Student: An arginine juts from a helix of this RelE/ParE family toxin, from a type II toxin-antitoxin system, beside a hydrophobic patch. How does the nanobody meet it?

The target is: MKFETTPSFDGDVRRLKPAHLAEFRTVLREKFIPACDAFAKDPSTPWPASLRVKSMRAAPGIFEMTWSFSSPDGRATFEIVTVDDEPRIRWRRVGDHDVFRNP

The starting nanobody is: EVQLVESGGGVVQPGGSLRLSCAASGFDFGNYFMAWYRQAAGIERELIASIGLTVLTEYVDSVKGRFTISRDNSENTMYLQMNSLRAEDTGLYYCAREGPKEGTADYWGQGTLVTVSS

Computed backbone of the complex, before any changes:
């Protein structure tokens, strides 16, 4: 499963505090990416419970991921899009609770 | 098969600039954290910069503000722009694919030599 980003996501990343950027990098590397690799091998693979992935009620088709390490919960939103019959993760937003306002 | 091929190393004066490239193949490049390591003579390889997705960059203090890591996922290529080079930057520079733990690479390139000499 391939990843892509949006201009809003890239802007959000640049505005993250250094500690929050480090947490997001860790969550991606240690949990999200391995889960995507497992899903590619077995599509019945669930998201790890620690990522608390859920569909957003106010924004159908958009998923929220949440993590808690040592600071206020980090949050990111993404959608799964199909391009040339392949699923892709399209990252939309990253930050804290403000992500809910514009997912 | 995973392959990483560095290029762009050479001899440069202090204060000069170089741009290194790493061509990647054999895996979904954009999914992985990628990194540059360097090895000076007599010292173990050290992580100097890493990048996840498109903009999730991190640098060691000794290169912050002078080096810029970037990637073009459509070309399966990672770059290291090195400015304001110093003699202590001399070494063999490796492209690496990062494993799940920070600072743990699972695949390496052959390295490209950078020599900063007066």
């Amino acid at each position: 499963m391939k990843f892509e980003t949006t201009p809003s996501f890239d802007g959000d990343v640049r505005r993250l505090k250094p500690a929050h950027l480090a947490e997001f990098r860790t969550v991606l590397r240690e949990k999200f990416i391995p889960a995507c690799d497992a899903f590619a091998k077995d599509p019945s693979t669930p998201w790890p419970a620690s990522l608390r992935v859920k569909s957003m009620r106010a924004a159908p088709g958009i998923f929220e991921m949440t993590w808690s390490f040592s600071s206020p919960d980090g949050r990111a939103t993404f959608e799964i899009v199909t391009v040339d019959d392949e699923p892709r993760i399209r990252w939309r937003r990253v930050g804290d609770h403000d992500v809910f306002r514009n997912p | 098969e995973v392959q990483l091929v560095e290029s762009g190393g050479g001899v440069v004066q202090p204060g000069g600039s170089l741009r290194l490239s790493c061509a990647a193949s054999g895996f979904d490049f954009g999914n992985y954290f990628m990194a540059w390591y360097r090895q000076a003579a007599g010292i173990e390889r050290e992580l100097i910069a890493s990048i996840g997705l498109t903009v999730l960059t991190e640098y060691v203090d000794s290169v912050k503000g002078r080096f810029t890591i970037s990637r073009d996922n459509s070309e399966n290529t990672m770059y290291l722009q090195m400015n304001s080079l110093r003699a202590e930057d001399t070494g063999l520079y490796y492209c690496a694919r990062e494993g799940p733990k920070e600072g743990t690479a699972d695949y390496w390139g052959q390295g490209t030599l950078v020599t900063v000499s007066s």

Tutor: That is target Arg25, numbering each chain sequentially rather than by an antibody scheme. In the binder's CDR2 loop, Ser50 and the Leu56 backbone hydrogen-bond to it, and Glu58 forms a salt bridge. Binder Phe33, Leu53 and Leu56 cover the patch, which includes target Phe3, Phe9, Leu28 and Ile33. Every structure and binding effect we discuss is computed, not measured.

Student: Assess whether the binder mutations Gly52Phe/Glu58Ile damage binding.

Tutor: They don't; predicted binding improves. Glycine only grazes target Arg25, whereas the phenyl ring reaches target Phe3, Leu28 and Ile33. Ile58 still lies against Arg25, without the salt bridge, and binder Thr54 loses its hydrogen bonds. The added hydrophobic burial plausibly outweighs those losses. This mutant becomes the working design.

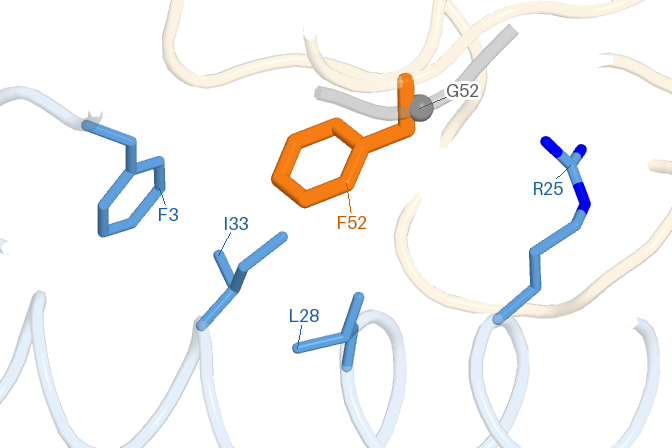
Gly52Phe is shown with the old residue gray, the new one orange, and target Phe3, Arg25, Leu28 and Ile33 blue. Each close-up shows one of several predicted models, with close polar atoms joined by dashes; only those that persist from model to model count as bonds in the text.

Student: Tell me whether Ser50Gln/Val55Met affects binding.

Tutor: It seems to: predicted binding weakens sharply. In the working design, Ser50 hydrogen-bonds to target Arg25 and Val55 rests on target Asp10 and Val13. Longer side chains may crowd those spots, but the mutant cannot be placed reliably.

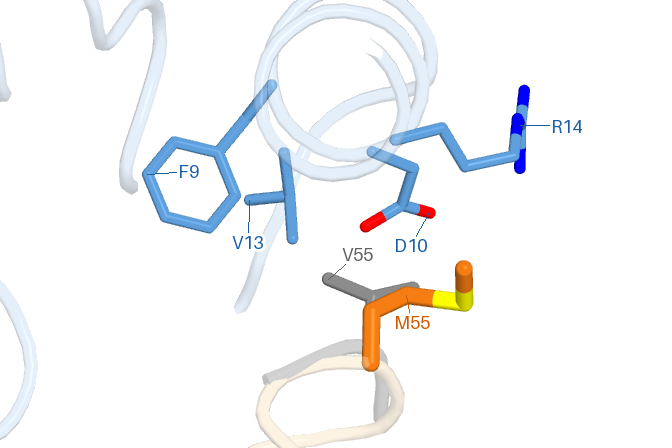
Val55Met is shown with target Phe9, Asp10, Val13 and Arg14.

Student: Quick check on Asp28Asn/Phe52Tyr/Leu56Ile: gain, loss, or wash?

Tutor: A predicted loss. Tyr52 no longer reaches target Phe3, and Ile56 gives up target Leu21 and the backbone hydrogen bond to Arg25. Binder position 28 stays peripheral. The hydroxyl may suit the nonpolar patch poorly, though no mutation is isolated.

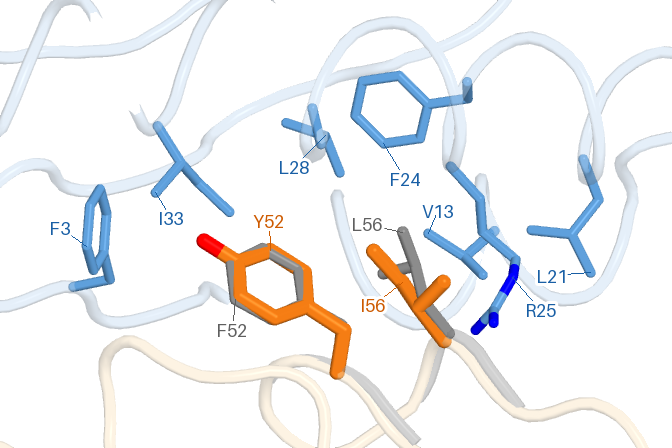
Leu56Ile and Phe52Tyr appear with target Phe3, Leu21, Arg25 and Leu28.

Student: Is Thr54Ser/Thr57Pro/Gly99Tyr an improvement or a regression?

Tutor: A large regression, as modelled. Tyr99 in CDR3 gains a hydrogen bond to target Asp37, but binder Leu56 loses target Phe9. Positions 54 and 57 hardly engage the target before or after, so contacts explain little; proline might distort CDR2.

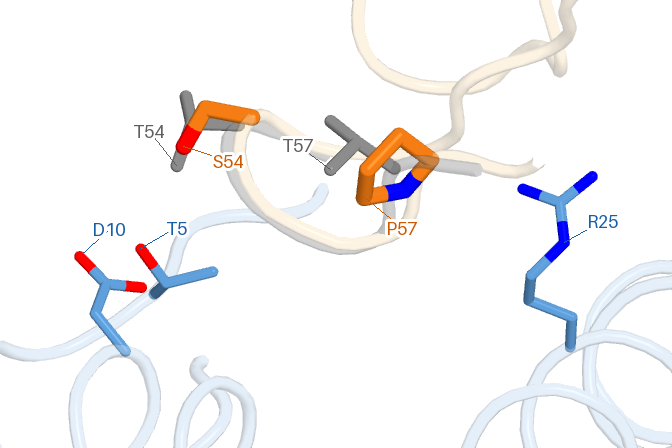
Thr57Pro and Thr54Ser appear with target Thr5, Asp10 and Arg25.

Student: Tag Phe29Ile/Leu56Ile/Glu102Ala as better, worse or tie.

Tutor: Better, by prediction, so it becomes the working design. Binder position 29 makes no lasting contact either way, Ala102 stays marginal, and Ile56 touches less than leucine, keeping target Val13, Phe24 and Arg25. Binder Glu98 loses a salt bridge to target Arg29. However, Tyr32 in CDR1 now meets target Ile33 and hydrogen-bonds to Asp37, so the benefit may come indirectly from that loop resettling.

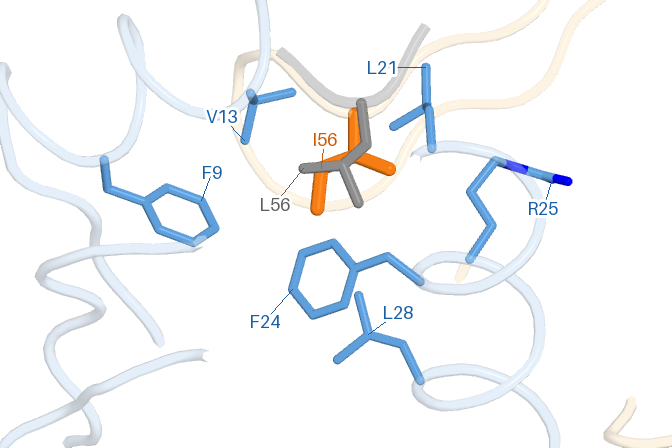
Leu56Ile is shown with target Phe9, Val13, Leu21, Phe24 and Arg25.

Student: Does Leu53Trp/Ile58Trp damage binding?

Tutor: It does; predicted binding suffers. Trp53 keeps leucine's target partners, Phe3, Thr5, Phe9 and Trp91, and adds Leu28 and Phe32, while Trp58 stays against Arg25. But binder Phe52 loses target Phe3, suggesting that extra bulk displaces a useful neighbor.

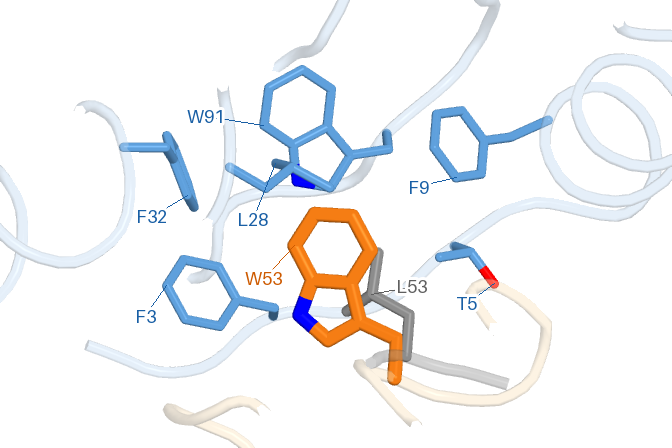
Leu53Trp is shown with target Phe3, Phe9, Leu28, Phe32 and Trp91.

Student: Does Ser50Gly/Ile56Leu/Glu98Thr affect how the nanobody binds?

Tutor: It seems to: computed binding is far weaker. The mutant removes two partners of target Arg25, the Ser50 hydroxyl and the Glu98 carboxylate, which forms a salt bridge with it in the working design. That seems a likelier cause than restoring Leu56, though no dependable complex emerges.

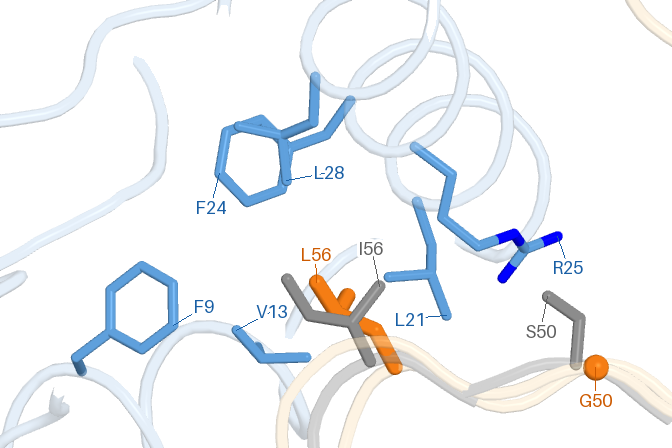
Ile56Leu and Ser50Gly appear with target Val13, Phe24 and Arg25.

Student: Asn31Met/Ile58Arg/Glu98Arg: gain, loss, or wash?

Tutor: A heavy predicted loss. Arg58 sits near target Arg25, and Arg98 trades its position's salt bridge for a place near target Arg29, so repulsion is likely. In CDR1, Met31 loses asparagine's hydrogen bond to the target Met1 backbone, and Asp28 loses a salt bridge to target Lys2.

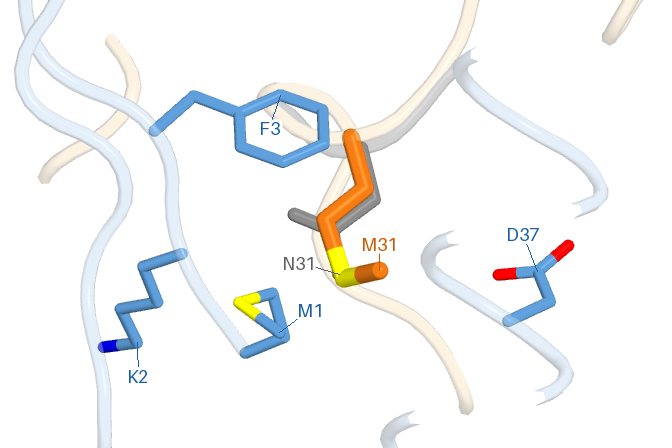
Asn31Met is shown with target Met1, Lys2, Phe3 and Asp37.

Student: Is Phe33Tyr/Ile58Glu an improvement or a regression over the working design?

Tutor: A large predicted regression. Binder Tyr33 hydrogen-bonds to the target Arg25 backbone, but loses phenylalanine's packing with Arg25 and Leu28. Glu58 restores its salt bridge, while binder Tyr32 loses its bond to target Asp37. New polar links apparently fail to repay the disturbed CDR1 fit.

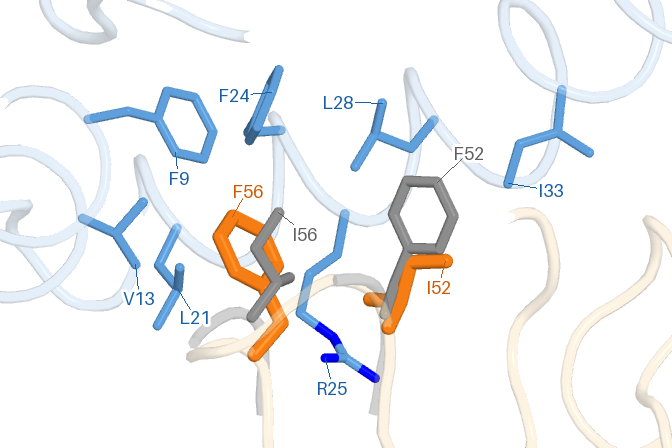
Phe33Tyr is shown with target Arg25, Leu28, Arg29 and Ile33.

Student: Better, worse or tie for Phe52Tyr/Ile58Asn/Gly99Tyr?

Tutor: A predicted tie, so the working design stays. Tyr52 again loses target Phe3, and binder Ser50 releases target Arg25, which Asn58 still touches. Unlike glycine, Tyr99 lies against target Ile33, Pro34 and Asp37, hydrogen-bonding to the aspartate. Gains and losses may cancel.

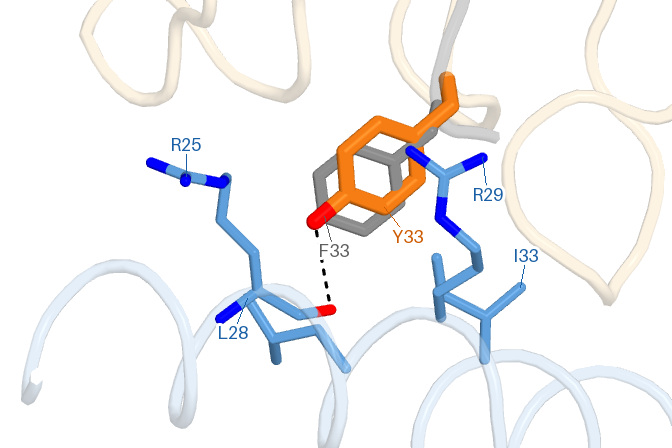
I need not move beyond the interface to place this edit.

Student: Assess whether Asp28Thr/Glu98Tyr damages binding.

Tutor: It does; modelled binding suffers badly. Both acids form salt bridges in the working design, Asp28 with target Lys2 and Glu98 with target Arg25. Neutral replacements cannot, which may explain the drop, although the mutant's placement is uncertain.

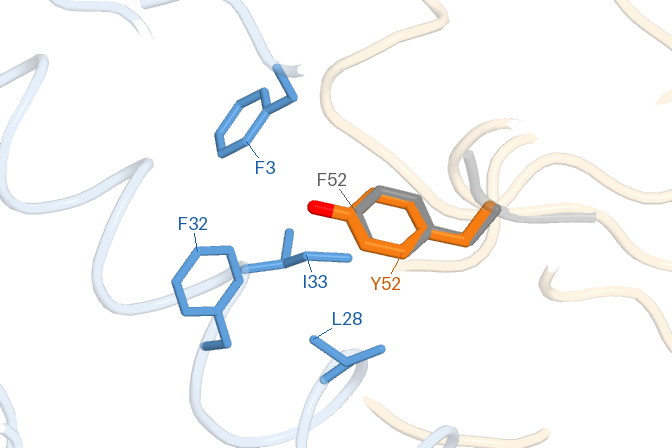
Phe52Tyr, from the preceding mutant, is shown with target Phe3, Leu28, Phe32 and Ile33.



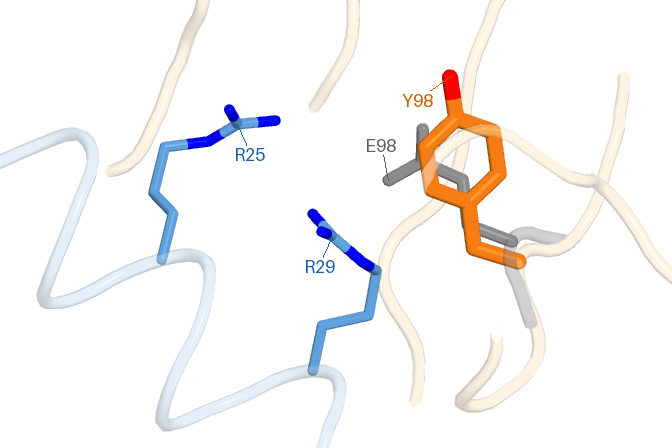
Glu98Tyr is shown with target Arg25 and Arg29.

Student: Tell me whether Asn31Asp/Val55Thr/Pro100Leu affects binding.

Tutor: It seems to: expected binding falls steeply. Asp31 exchanges contacts with target Met1 and Phe3 for a salt bridge to Lys2. The more polar Thr55 loses target Val13, Leu100 remains marginal, and binder Tyr32 leaves target Ile33 and Asp37. Again, charge pairing seems a poor substitute for packing.

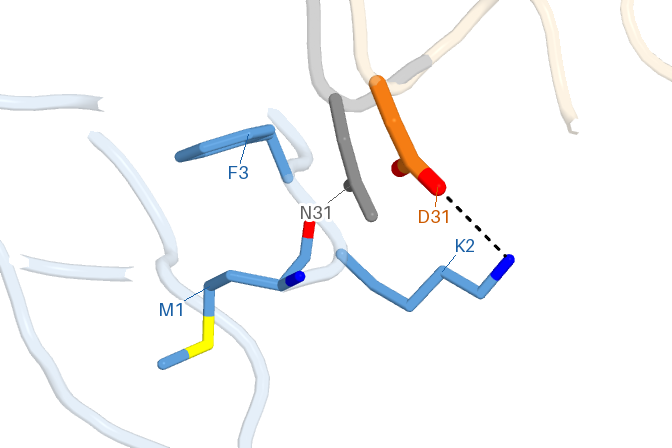
Asn31Asp is shown with target Met1, Lys2 and Phe3.

Student: Quick check on Val55Pro/Glu98Lys: gain, loss, or wash?

Tutor: A large predicted loss. Lysine reverses the charge that pairs with target Arg25, and proline may bend CDR2 where valine meets target Asp10 and Val13. Without a trustworthy arrangement for the mutant, both remain inferences.

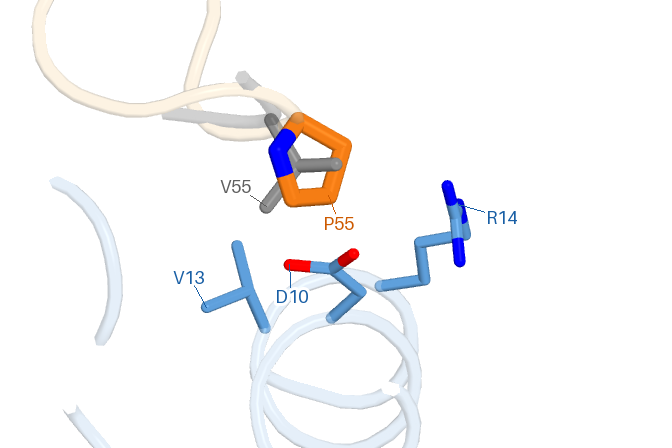
Val55Pro is laid onto the working design's pose, beside target Asp10, Val13 and Arg14.

Student: Is Gly30Lys/Val55Ile/Ile56Leu an improvement or a regression?

Tutor: A large regression, as computed. Lys30 brings positive charge near target Lys2 and Arg88, probably repelling them. Ile55 shifts from target Asp10 toward Arg14. Leu56 regains target Leu21 and the backbone bond to Arg25, but binder Asn31 and Tyr32 lose their hydrogen bonds.

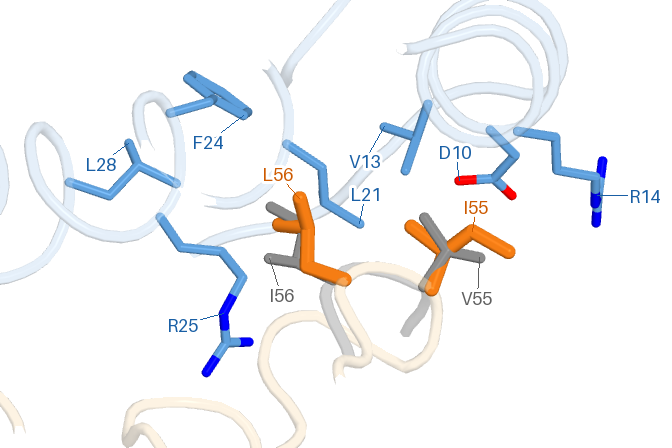
Ile56Leu and Val55Ile appear with target Asp10, Val13, Arg14, Leu21 and Arg25.

Student: Tag Asn31Leu/Thr54Gly as better, worse or tie.

Tutor: Better in the prediction, and both are kept. Leu31 gives up the hydrogen bond to target Met1 but nestles against Lys2 as well as Phe3. Position 54 has no persistent contact before or after. Leucine's packing or glycine's flexibility could be responsible.

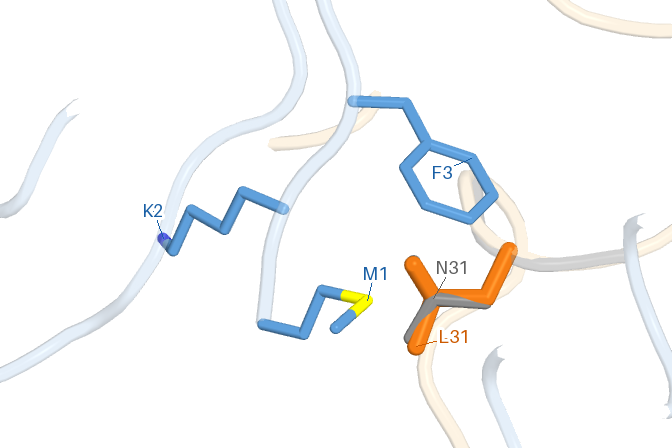
Asn31Leu is shown with target Met1, Lys2 and Phe3.

Student: Which design is best overall?

Tutor: That one, carrying Phe29Ile/Asn31Leu/Gly52Phe/Thr54Gly/Leu56Ile/Glu58Ile/Glu102Ala. It is predicted to bind far better than the start, with a confidently modelled interface.

Its sequence is: EVQLVESGGGVVQPGGSLRLSCAASGFDIGLYFMAWYRQAAGIERELIASIFLGVITIYVDSVKGRFTISRDNSENTMYLQMNSLRAEDTGLYYCAREGPKAGTADYWGQGTLVTVSS

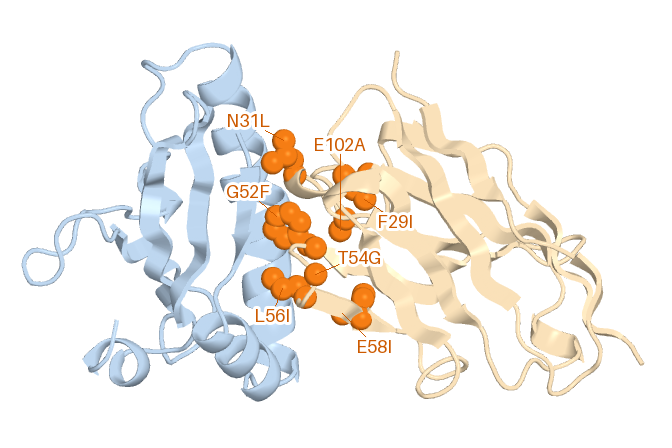
The whole final complex shows the target pale blue, the binder pale orange and the changed side chains as orange spheres.

Student: What does this target want from a binder?

Tutor: The predictions favor hydrophobic side chains of fitting size. Binder Phe33, Phe52 and Leu53 cover the patch around target Phe3, Phe9, Leu28 and Ile33. Binder Val55 and Ile56 cover target Val13, and Leu31 meets the target's first strand. Binder Ser50 and Glu98 give target Arg25 a small hydroxyl and an acid, with Ile58 alongside, while binder Tyr32 hydrogen-bonds to target Asp37.

They disfavor positive charge near the target's basic residues, replacing Glu98, proline in CDR2, and extra bulk or polarity that disturbs existing packing. Since every mutant combines mutations, each single-position preference remains an inference.